Target, a toxin from Actinomycetes (possibly a single domain of it): MRVYILPRVHKRHPELTDEDVLTAFHSVMVDARRNNETWVCIGLDSRGRNVEIVYKQIGEDVLIYHAMTPPTKKIKTELAKRRY

Starting binder, a nanobody (VHH): EVQLVESGGGLVQTGGSLRLSCTASGSISNFLSMGWYRQVPGTQYELVAGIMGGGRLKYEDSVKGRFTISRDNAKNTLYLQMNSLKPEDTGMYYCAGLLRSTMDFSWGQGTQVTVSS

Modelled complex:
């Protein structure tokens, strides 16, 4: 599995490095599938920050579109309401 | 605010076992997911084991087959059974949980695990 991070993630959120995003992605404690191949999750980065991540599954690979800290209320609400 | 308190750490020889406990001040059902993290001084935190929303278990590759995460709702406690311990398992172990109400992590204070040769 290869994980790709779109450059816009860092441009929009310069406080997050690739290492921070990958650490959070591998530490995910809650996730939910949106409508298609898109997933939403919250994980912890290497500094203990809560990071929201939106990614697409492409075959066995992952494309991370969006990551930010702290998580937005919208994403928290979406994950809290998902069935498990 | 819900508090998490870890216990069960200590000094153990290589090949030994420890059982870590994490007790919540409120109901453990307040957490959507819970897990154990560890940090060796000077390194990053890493997820050791987790119980995800929906009950799915997640383990770091280096602990698979040796560590078992579980929870006991009646005792309001999350456990980590650690068997076949190795010196590289040495570190501070933290209990963490994702609160349903805030979707923020709550962390314990940590418990030290030291594995001697």
């Amino acid at each position: 599995m290869r994980v790709y991070i779109l450059p816009r993630v860092h441009k929009r959120h310069p406080e997050l490095t690739d290492e921070d995003v990958l650490t959070a992605f591998h530490s995910v404690m809650v996730d939910a599938r949106r409508n298609n191949e898109t997933w939403v999750c919250i994980g912890l980065d290497s500094r203990g920050r809560n990071v929201e991540i939106v990614y697409k599954q492409i075959g066995e690979d992952v494309l991370i579109y969006h990551a930010m800290t702290p998580p937005t209320k919208k994403i928290k609400t979406e994950l809290a309401k998902r069935r498990y | 605010e819900v508090q998490l308190v870890e216990s069960g750490g200590g000094l153990v020889q290589t090949g030994g076992s420890l059982r870590l406990s994490c007790t919540a001040s409120g109901s453990i059902s307040n957490f959507l997911s819970m897990g154990w993290y560890r940090q060796v001084p000077g390194t990053q935190y890493e997820l050791v084991a987790g119980i995800m929303g929906g009950g799915r278990l997640k383990y770091e590759d280096s602990v698979k087959g040796r560590f078992t995460i579980s929870r006991d709702n009646a005792k309001n406690t999350l456990y980590l059974q650690m068997n076949s311990l190795k010196p590289e398992d040495t570190g501070m172990y933290y209990c963490a949980g994702l609160l349903r109400s805030t979707m923020d992590f709550s962390w314990g204070q940590g418990t030290q695990v030291t594995v001697s040769s």

The site combines the target's H26–V30 stretch, its I42–N50 strands and loop, and its C-terminal region from K76 to Y84. The binder initially reaches these with all three CDRs and several framework residues. Numbering is sequential along each chain, with no antibody scheme applied. All structures and binding changes here are computed, and none is measured in the lab. Each step mutates the parent sequence, meaning the best design so far.

The first step combines G50A and G53Y in CDR2 with F105Y in CDR3. G50 has no steady contact, G53 grazes the target's M29 and Y84, and F105 rests on its M29, L44 and N50. The variant is predicted to lose affinity. No reliable pose emerges, so the loss cannot be traced to one mutation, and the starting design stays.

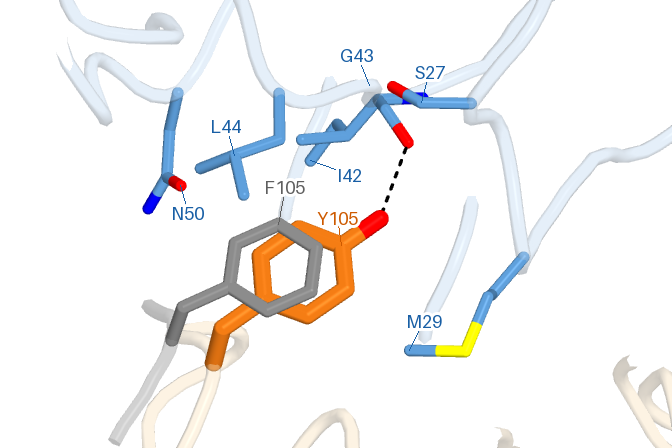
F105Y by the target's M29, I42, L44 and N50, with the old side chain gray, the new one orange and target residues blue. Throughout, dashed lines are the polar contacts of just the one model drawn; only those that persist from model to model count as bonds in the text.

The next step combines M52S, G53Y and F105Y; the CDR2 residue M52 lies against the target's V28 and M29. When these are applied, binding should strengthen greatly, and the variant becomes the parent sequence. S52 still touches M29, while Y53 finds no steady partner. Y105 lies along the target's I42, G43, L44 and N50 and hydrogen-bonds to the I42 backbone. The binder's Y45 gains contact with the target's R47, and its R56 loses a salt bridge to D31. The new hydroxyl and the extra room at 52 may both help, but this step cannot separate them.

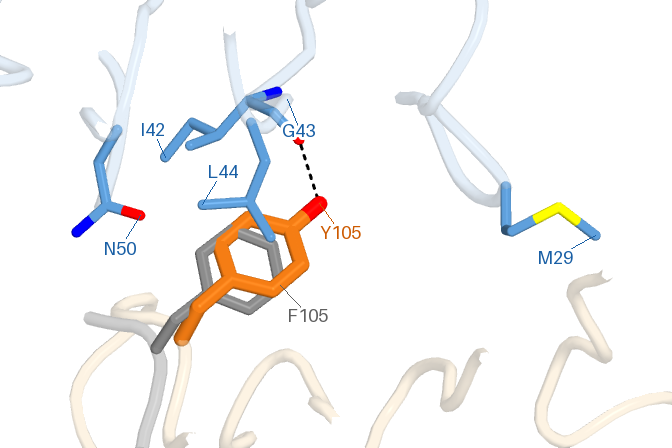
F105Y by the target's M29, I42, G43, L44 and N50.

L32V, R100M and Y105L follow. L32, in CDR1, sits on the target's V30 and Y84, R100 in CDR3 brushes Y84, and Y105 holds the I42 strand. For this variant, binding probably deteriorates sharply. There is no dependable pose, and shrinking two contacting side chains is one possible cause.

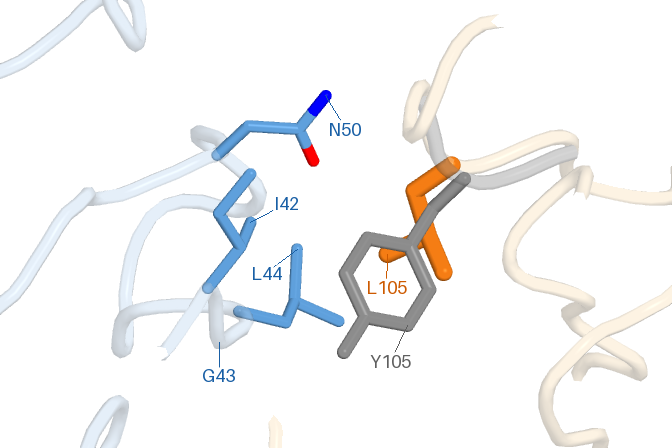
Y105L by the target's I42, G43, L44 and N50.

L32I alone changes the leucine lying on the target's V30 and Y84. Carrying it, the binder forms a predicted interaction weaker than that of the parent sequence. I32 touches the same residues, but the binder loses a backbone hydrogen bond from Y45 to the target's S46, and the contact of S52 with M29. Branching nearer the backbone may seat the binder slightly differently.

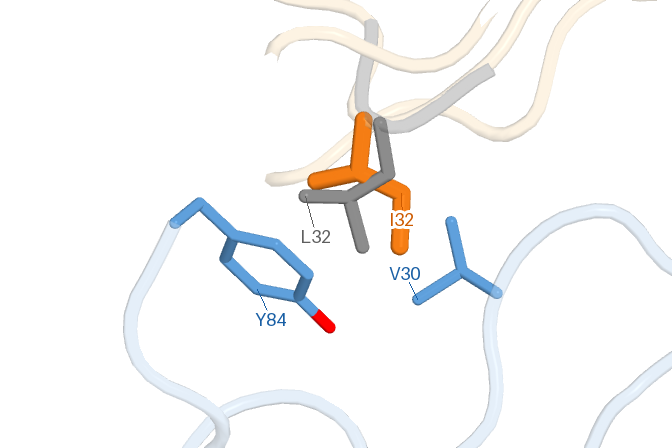
L32I by the target's V30 and Y84.

R56V replaces a CDR2 arginine that now hydrogen-bonds to the backbone of the target's M29. One would expect this variant to bind about as tightly as the parent sequence, which is retained. V56 makes no steady contact, so that hydrogen bond appears dispensable.

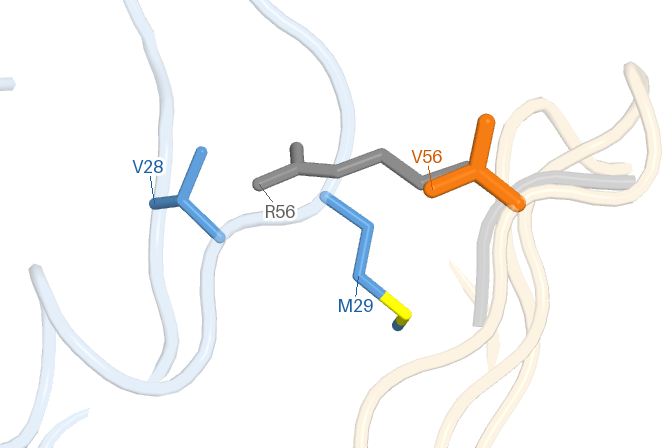
R56V by the target's V28 and M29.

Y105F removes the hydroxyl from the tyrosine bonded to the target's I42 backbone. Judged against the parent sequence, the variant's modelled hold is looser. F105 keeps G43 and L44 but loses the hydrogen bond and its contacts with I42 and N50. This isolates the hydroxyl, which likely anchors the ring along the strand.

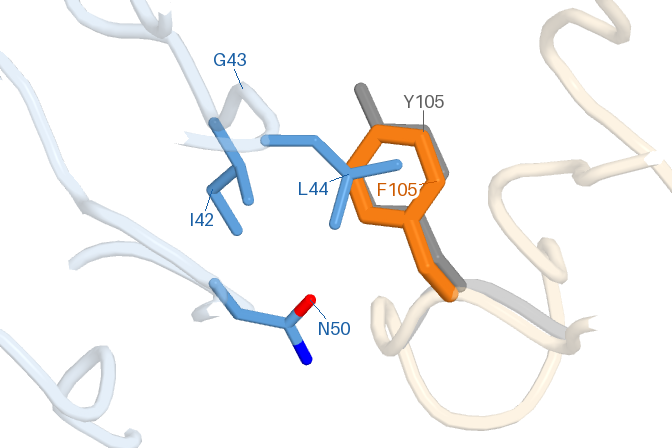
Y105F by the target's I42, G43, L44 and N50.

S52K changes the serine touching the target's M29. The variant is predicted to lose much of its affinity, and no credible pose remains. A long, charged side chain probably fits poorly against this methionine.

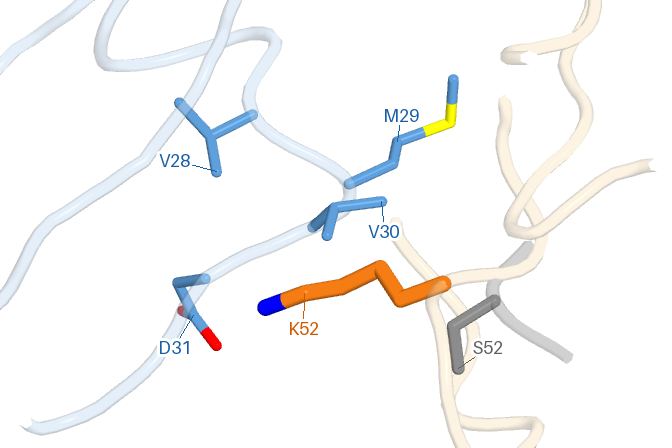
S52K by the target's V28, M29, V30 and D31.

Y105Q swaps the tyrosine covering the target's I42–L44 and N50 for glutamine. With it, binding should weaken greatly, and the complex cannot be placed with confidence. Glutamine can hydrogen-bond, but it presumably lacks the reach and flat surface of the tyrosine.

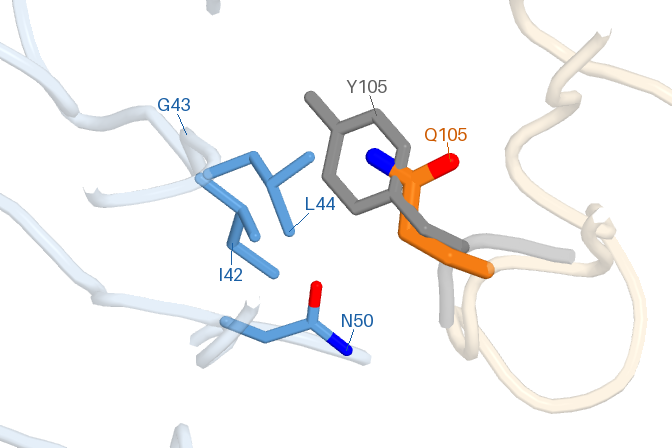
Y105Q by the target's I42, G43, L44 and N50.

G50A is now made alone, at a glycine that only skims the target's M29. Binding probably improves, and the variant becomes the parent sequence. A50 presses on M29, its methyl group apparently filling a small gap. The binder's Y53 now contacts the target's V30 and hydrogen-bonds to R82, and Y105 adds a backbone hydrogen bond to N50. G50A was also in the first step, with methionine still at 52, so its value seems to depend on its neighbours.

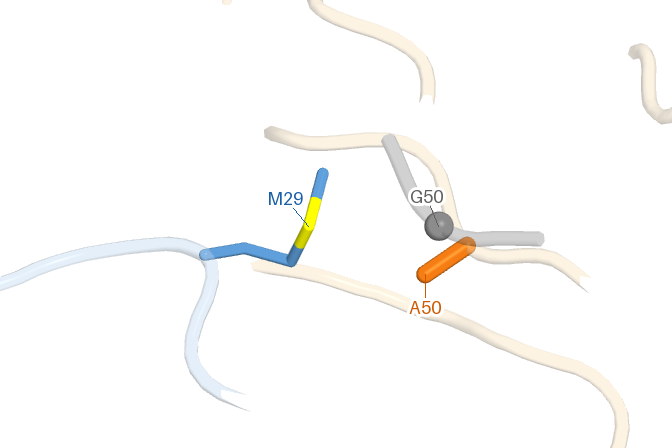
G50A by the target's M29.

A50G, S52T and Y105F change two residues resting on the target's M29 and the tyrosine on its I42 strand. With these, the modelled interaction is far weaker than that of the parent sequence. T52 still contacts M29, but G50 hardly does, F105 loses the tyrosine's hydrogen bonds, and the binder's Y53 lets go of V30 and R82. Glycine at 50 and phenylalanine at 105 have each fared worse in single comparisons, so threonine need not be to blame.

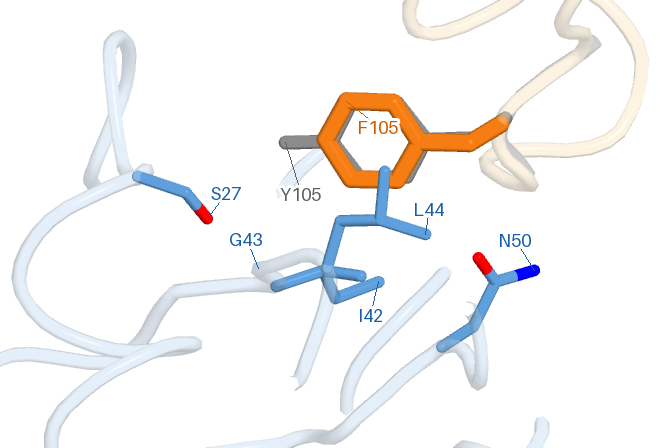
Y105F by the target's S27, I42, G43, L44 and N50.

L32I returns on the current parent sequence, where leucine still lies on the target's V30 and Y84. One would expect the variant to bind much more weakly. I32 keeps both partners, yet the binder's Y53 loses V30 and R82, and Y105 loses its backbone bond to N50. The shape of residue 32 seems to influence contacts well beyond its own.

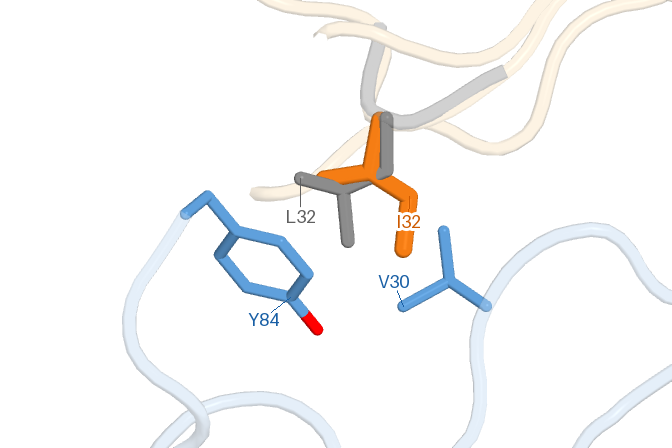
L32I by the target's V30 and Y84.

The next step combines L32F, S52E and Y53F. L32 and Y53 share the target's V30 and Y84, Y53 also bonds to R82, and S52 touches M29. The predicted hold is far looser than that of the parent sequence. F32 adds contact with R82, E52 forms a salt bridge to it, and F53 has no steady partner. The pose shifts, pulling the binder's Q44 and Y45 off the target's S46–R47 loop, and the new salt bridge apparently does not compensate.

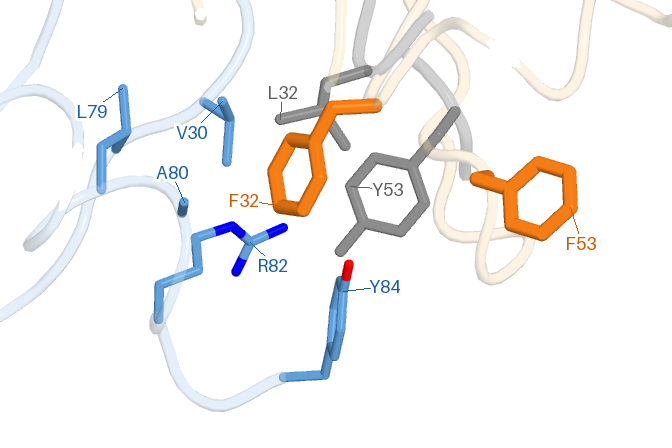
L32F and Y53F by the target's V30, R82 and Y84.

G54N, R56H and L57T all fall in CDR2. G54 has no steady contact, R56 lies on the target's M29 and bonds to its backbone, and L57 grazes it. The variant is predicted to gain affinity and becomes the parent sequence. N54 makes no steady contact, and H56 and T57 only brush M29. The contacts do not explain the gain, and no one mutation can be credited.

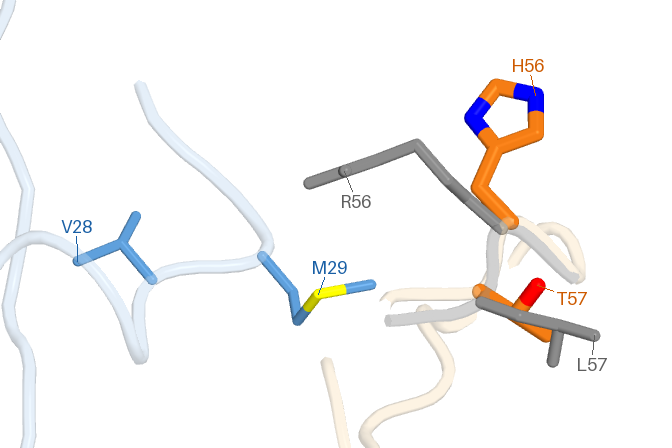
R56H and L57T by the target's V28 and M29.

Y53I comes with A96Y and T102E in CDR3. Y53 engages the target's V30, R82 and Y84, while A96 lightly touches L44 and T102 lightly touches K76. When these are applied, binding should weaken greatly. Y96 settles on L44, E102 forms no salt bridge with K76, and I53 loses the tyrosine's contacts. That loss is a plausible cause, though the bulk at 96 may contribute.

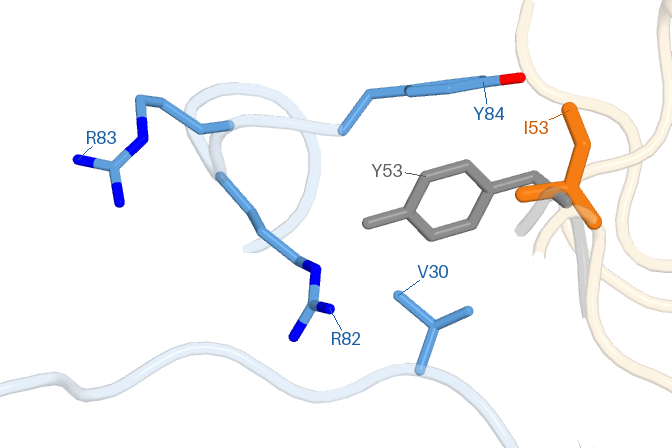
Y53I by the target's V30, R82, R83 and Y84.

S33D, S52R and T102S change two serines on the target's M29 and the threonine near its K76. Binding probably deteriorates severely. D33 gains a hydrogen bond to the V30 backbone, R52 only skims V28 and M29, and S102 remains marginal. The binder's Y53 loses R82 and its K58 loses M29. Charged groups around the methionine may be the problem, consistent with S52K.

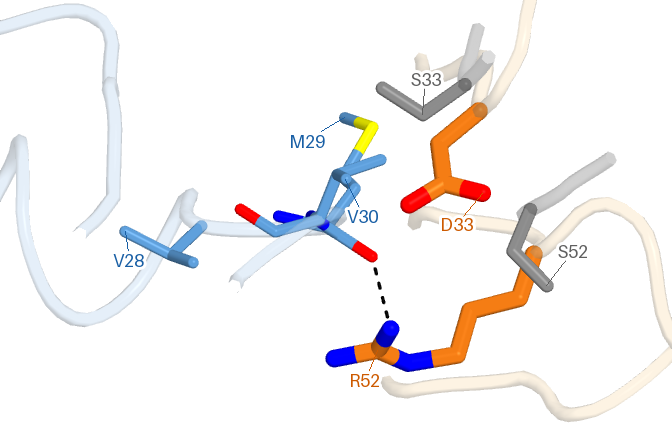
S33D and S52R by the target's V28, M29 and V30.

L32W enlarges the residue on the target's V30 and Y84. Carrying it, the binder forms a much weaker predicted interaction. W32 keeps V30 but trades Y84 for R82, suggesting that the indole does not fit where leucine sits.

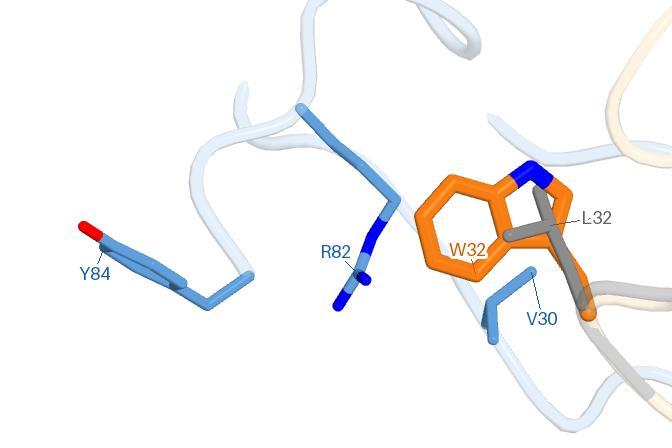
L32W by the target's V30, R82 and Y84.

L32H, Y53N and K58M alter the pair on the target's V30 and Y84, plus a CDR2 lysine that touches M29 and hydrogen-bonds to the H26 and V28 backbone. One would expect far weaker binding than with the parent sequence. No trustworthy pose is found. Methionine cannot replace lysine's hydrogen bonds, but any of these mutations could be responsible.

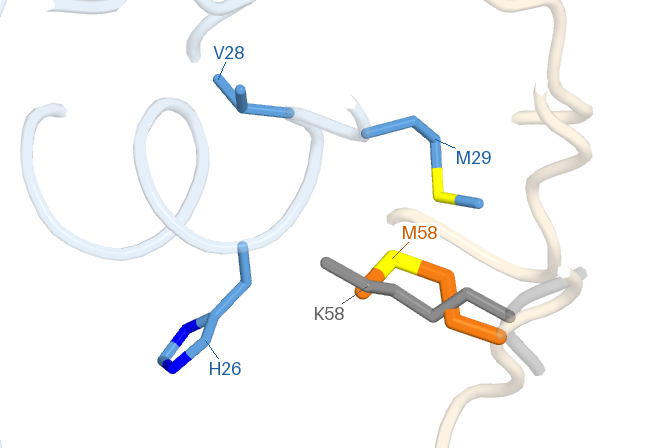
K58M by the target's H26, V28 and M29.

Y105G removes the side chain spanning the target's I42–L44 and N50. The modelled hold is far looser, with no reliable pose. Glycine supplies neither ring nor hydroxyl, which likely leaves this patch uncovered.

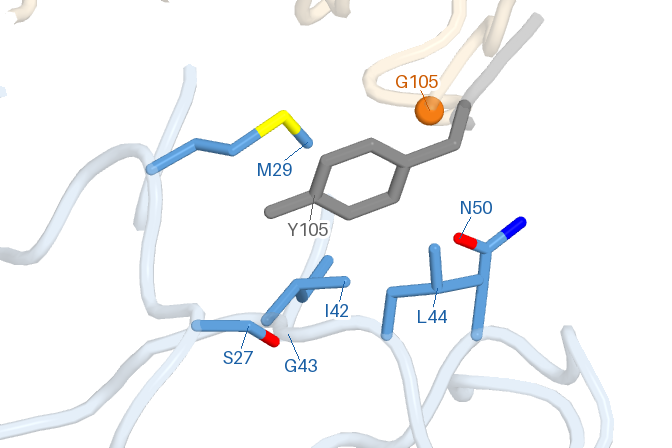
Y105G by the target's M29, I42, G43, L44 and N50.

T57M changes a residue that just brushes the target's M29. The variant is predicted to keep about the same affinity, and the parent sequence stays. M57 is equally peripheral, which suggests that this position is tolerant.

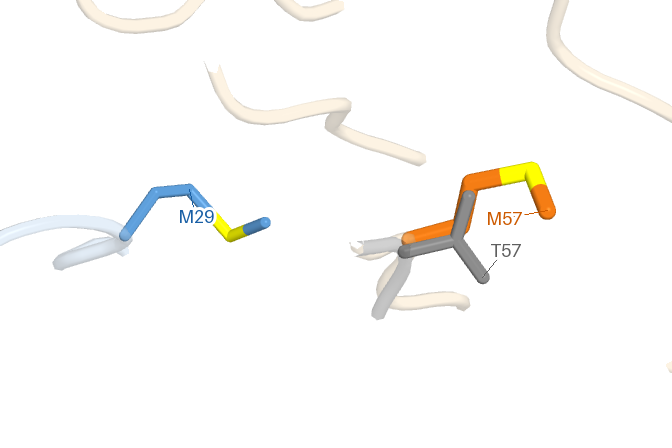
T57M by the target's M29.

The best design carries G50A, M52S, G53Y, G54N, R56H, L57T and F105Y. It has a confidently modelled interface and is predicted to bind far better than the starting design.

Final sequence: EVQLVESGGGLVQTGGSLRLSCTASGSISNFLSMGWYRQVPGTQYELVAAISYNGHTKYEDSVKGRFTISRDNAKNTLYLQMNSLKPEDTGMYYCAGLLRSTMDYSWGQGTQVTVSS

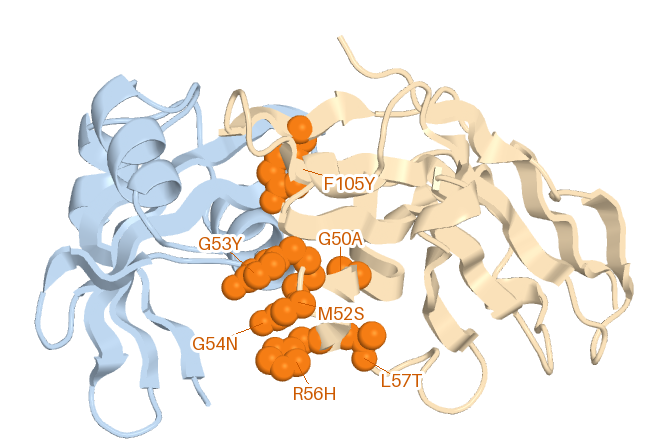
The final complex, with the target pale blue, the binder pale orange and the side chains that differ from the start as orange spheres.

The predictions favor tyrosine at binder position 105, with its ring on the target's I42–L44 and N50 and its hydroxyl at the I42 backbone. Around the target's M29 they favor small, uncharged residues: alanine at 50, serine at 52 and the original S33. For the target's V30 and Y84 they favor leucine at 32, alongside a tyrosine at 53 that also reaches R82, although position 53 is never changed alone.

The modelled interface also rests on the binder's K58 at the target's H26 and V28 backbone, M103 on the K76–A80 helix, D104 paired with K76, and framework residues Y37, Q44, Y45 and W107 along L44–G48. None of these is tested singly. Positions 56 and 57 appear to allow variation. The predictions argue against replacing Y105, putting long charged side chains at 52, and using β-branched or aromatic residues at 32.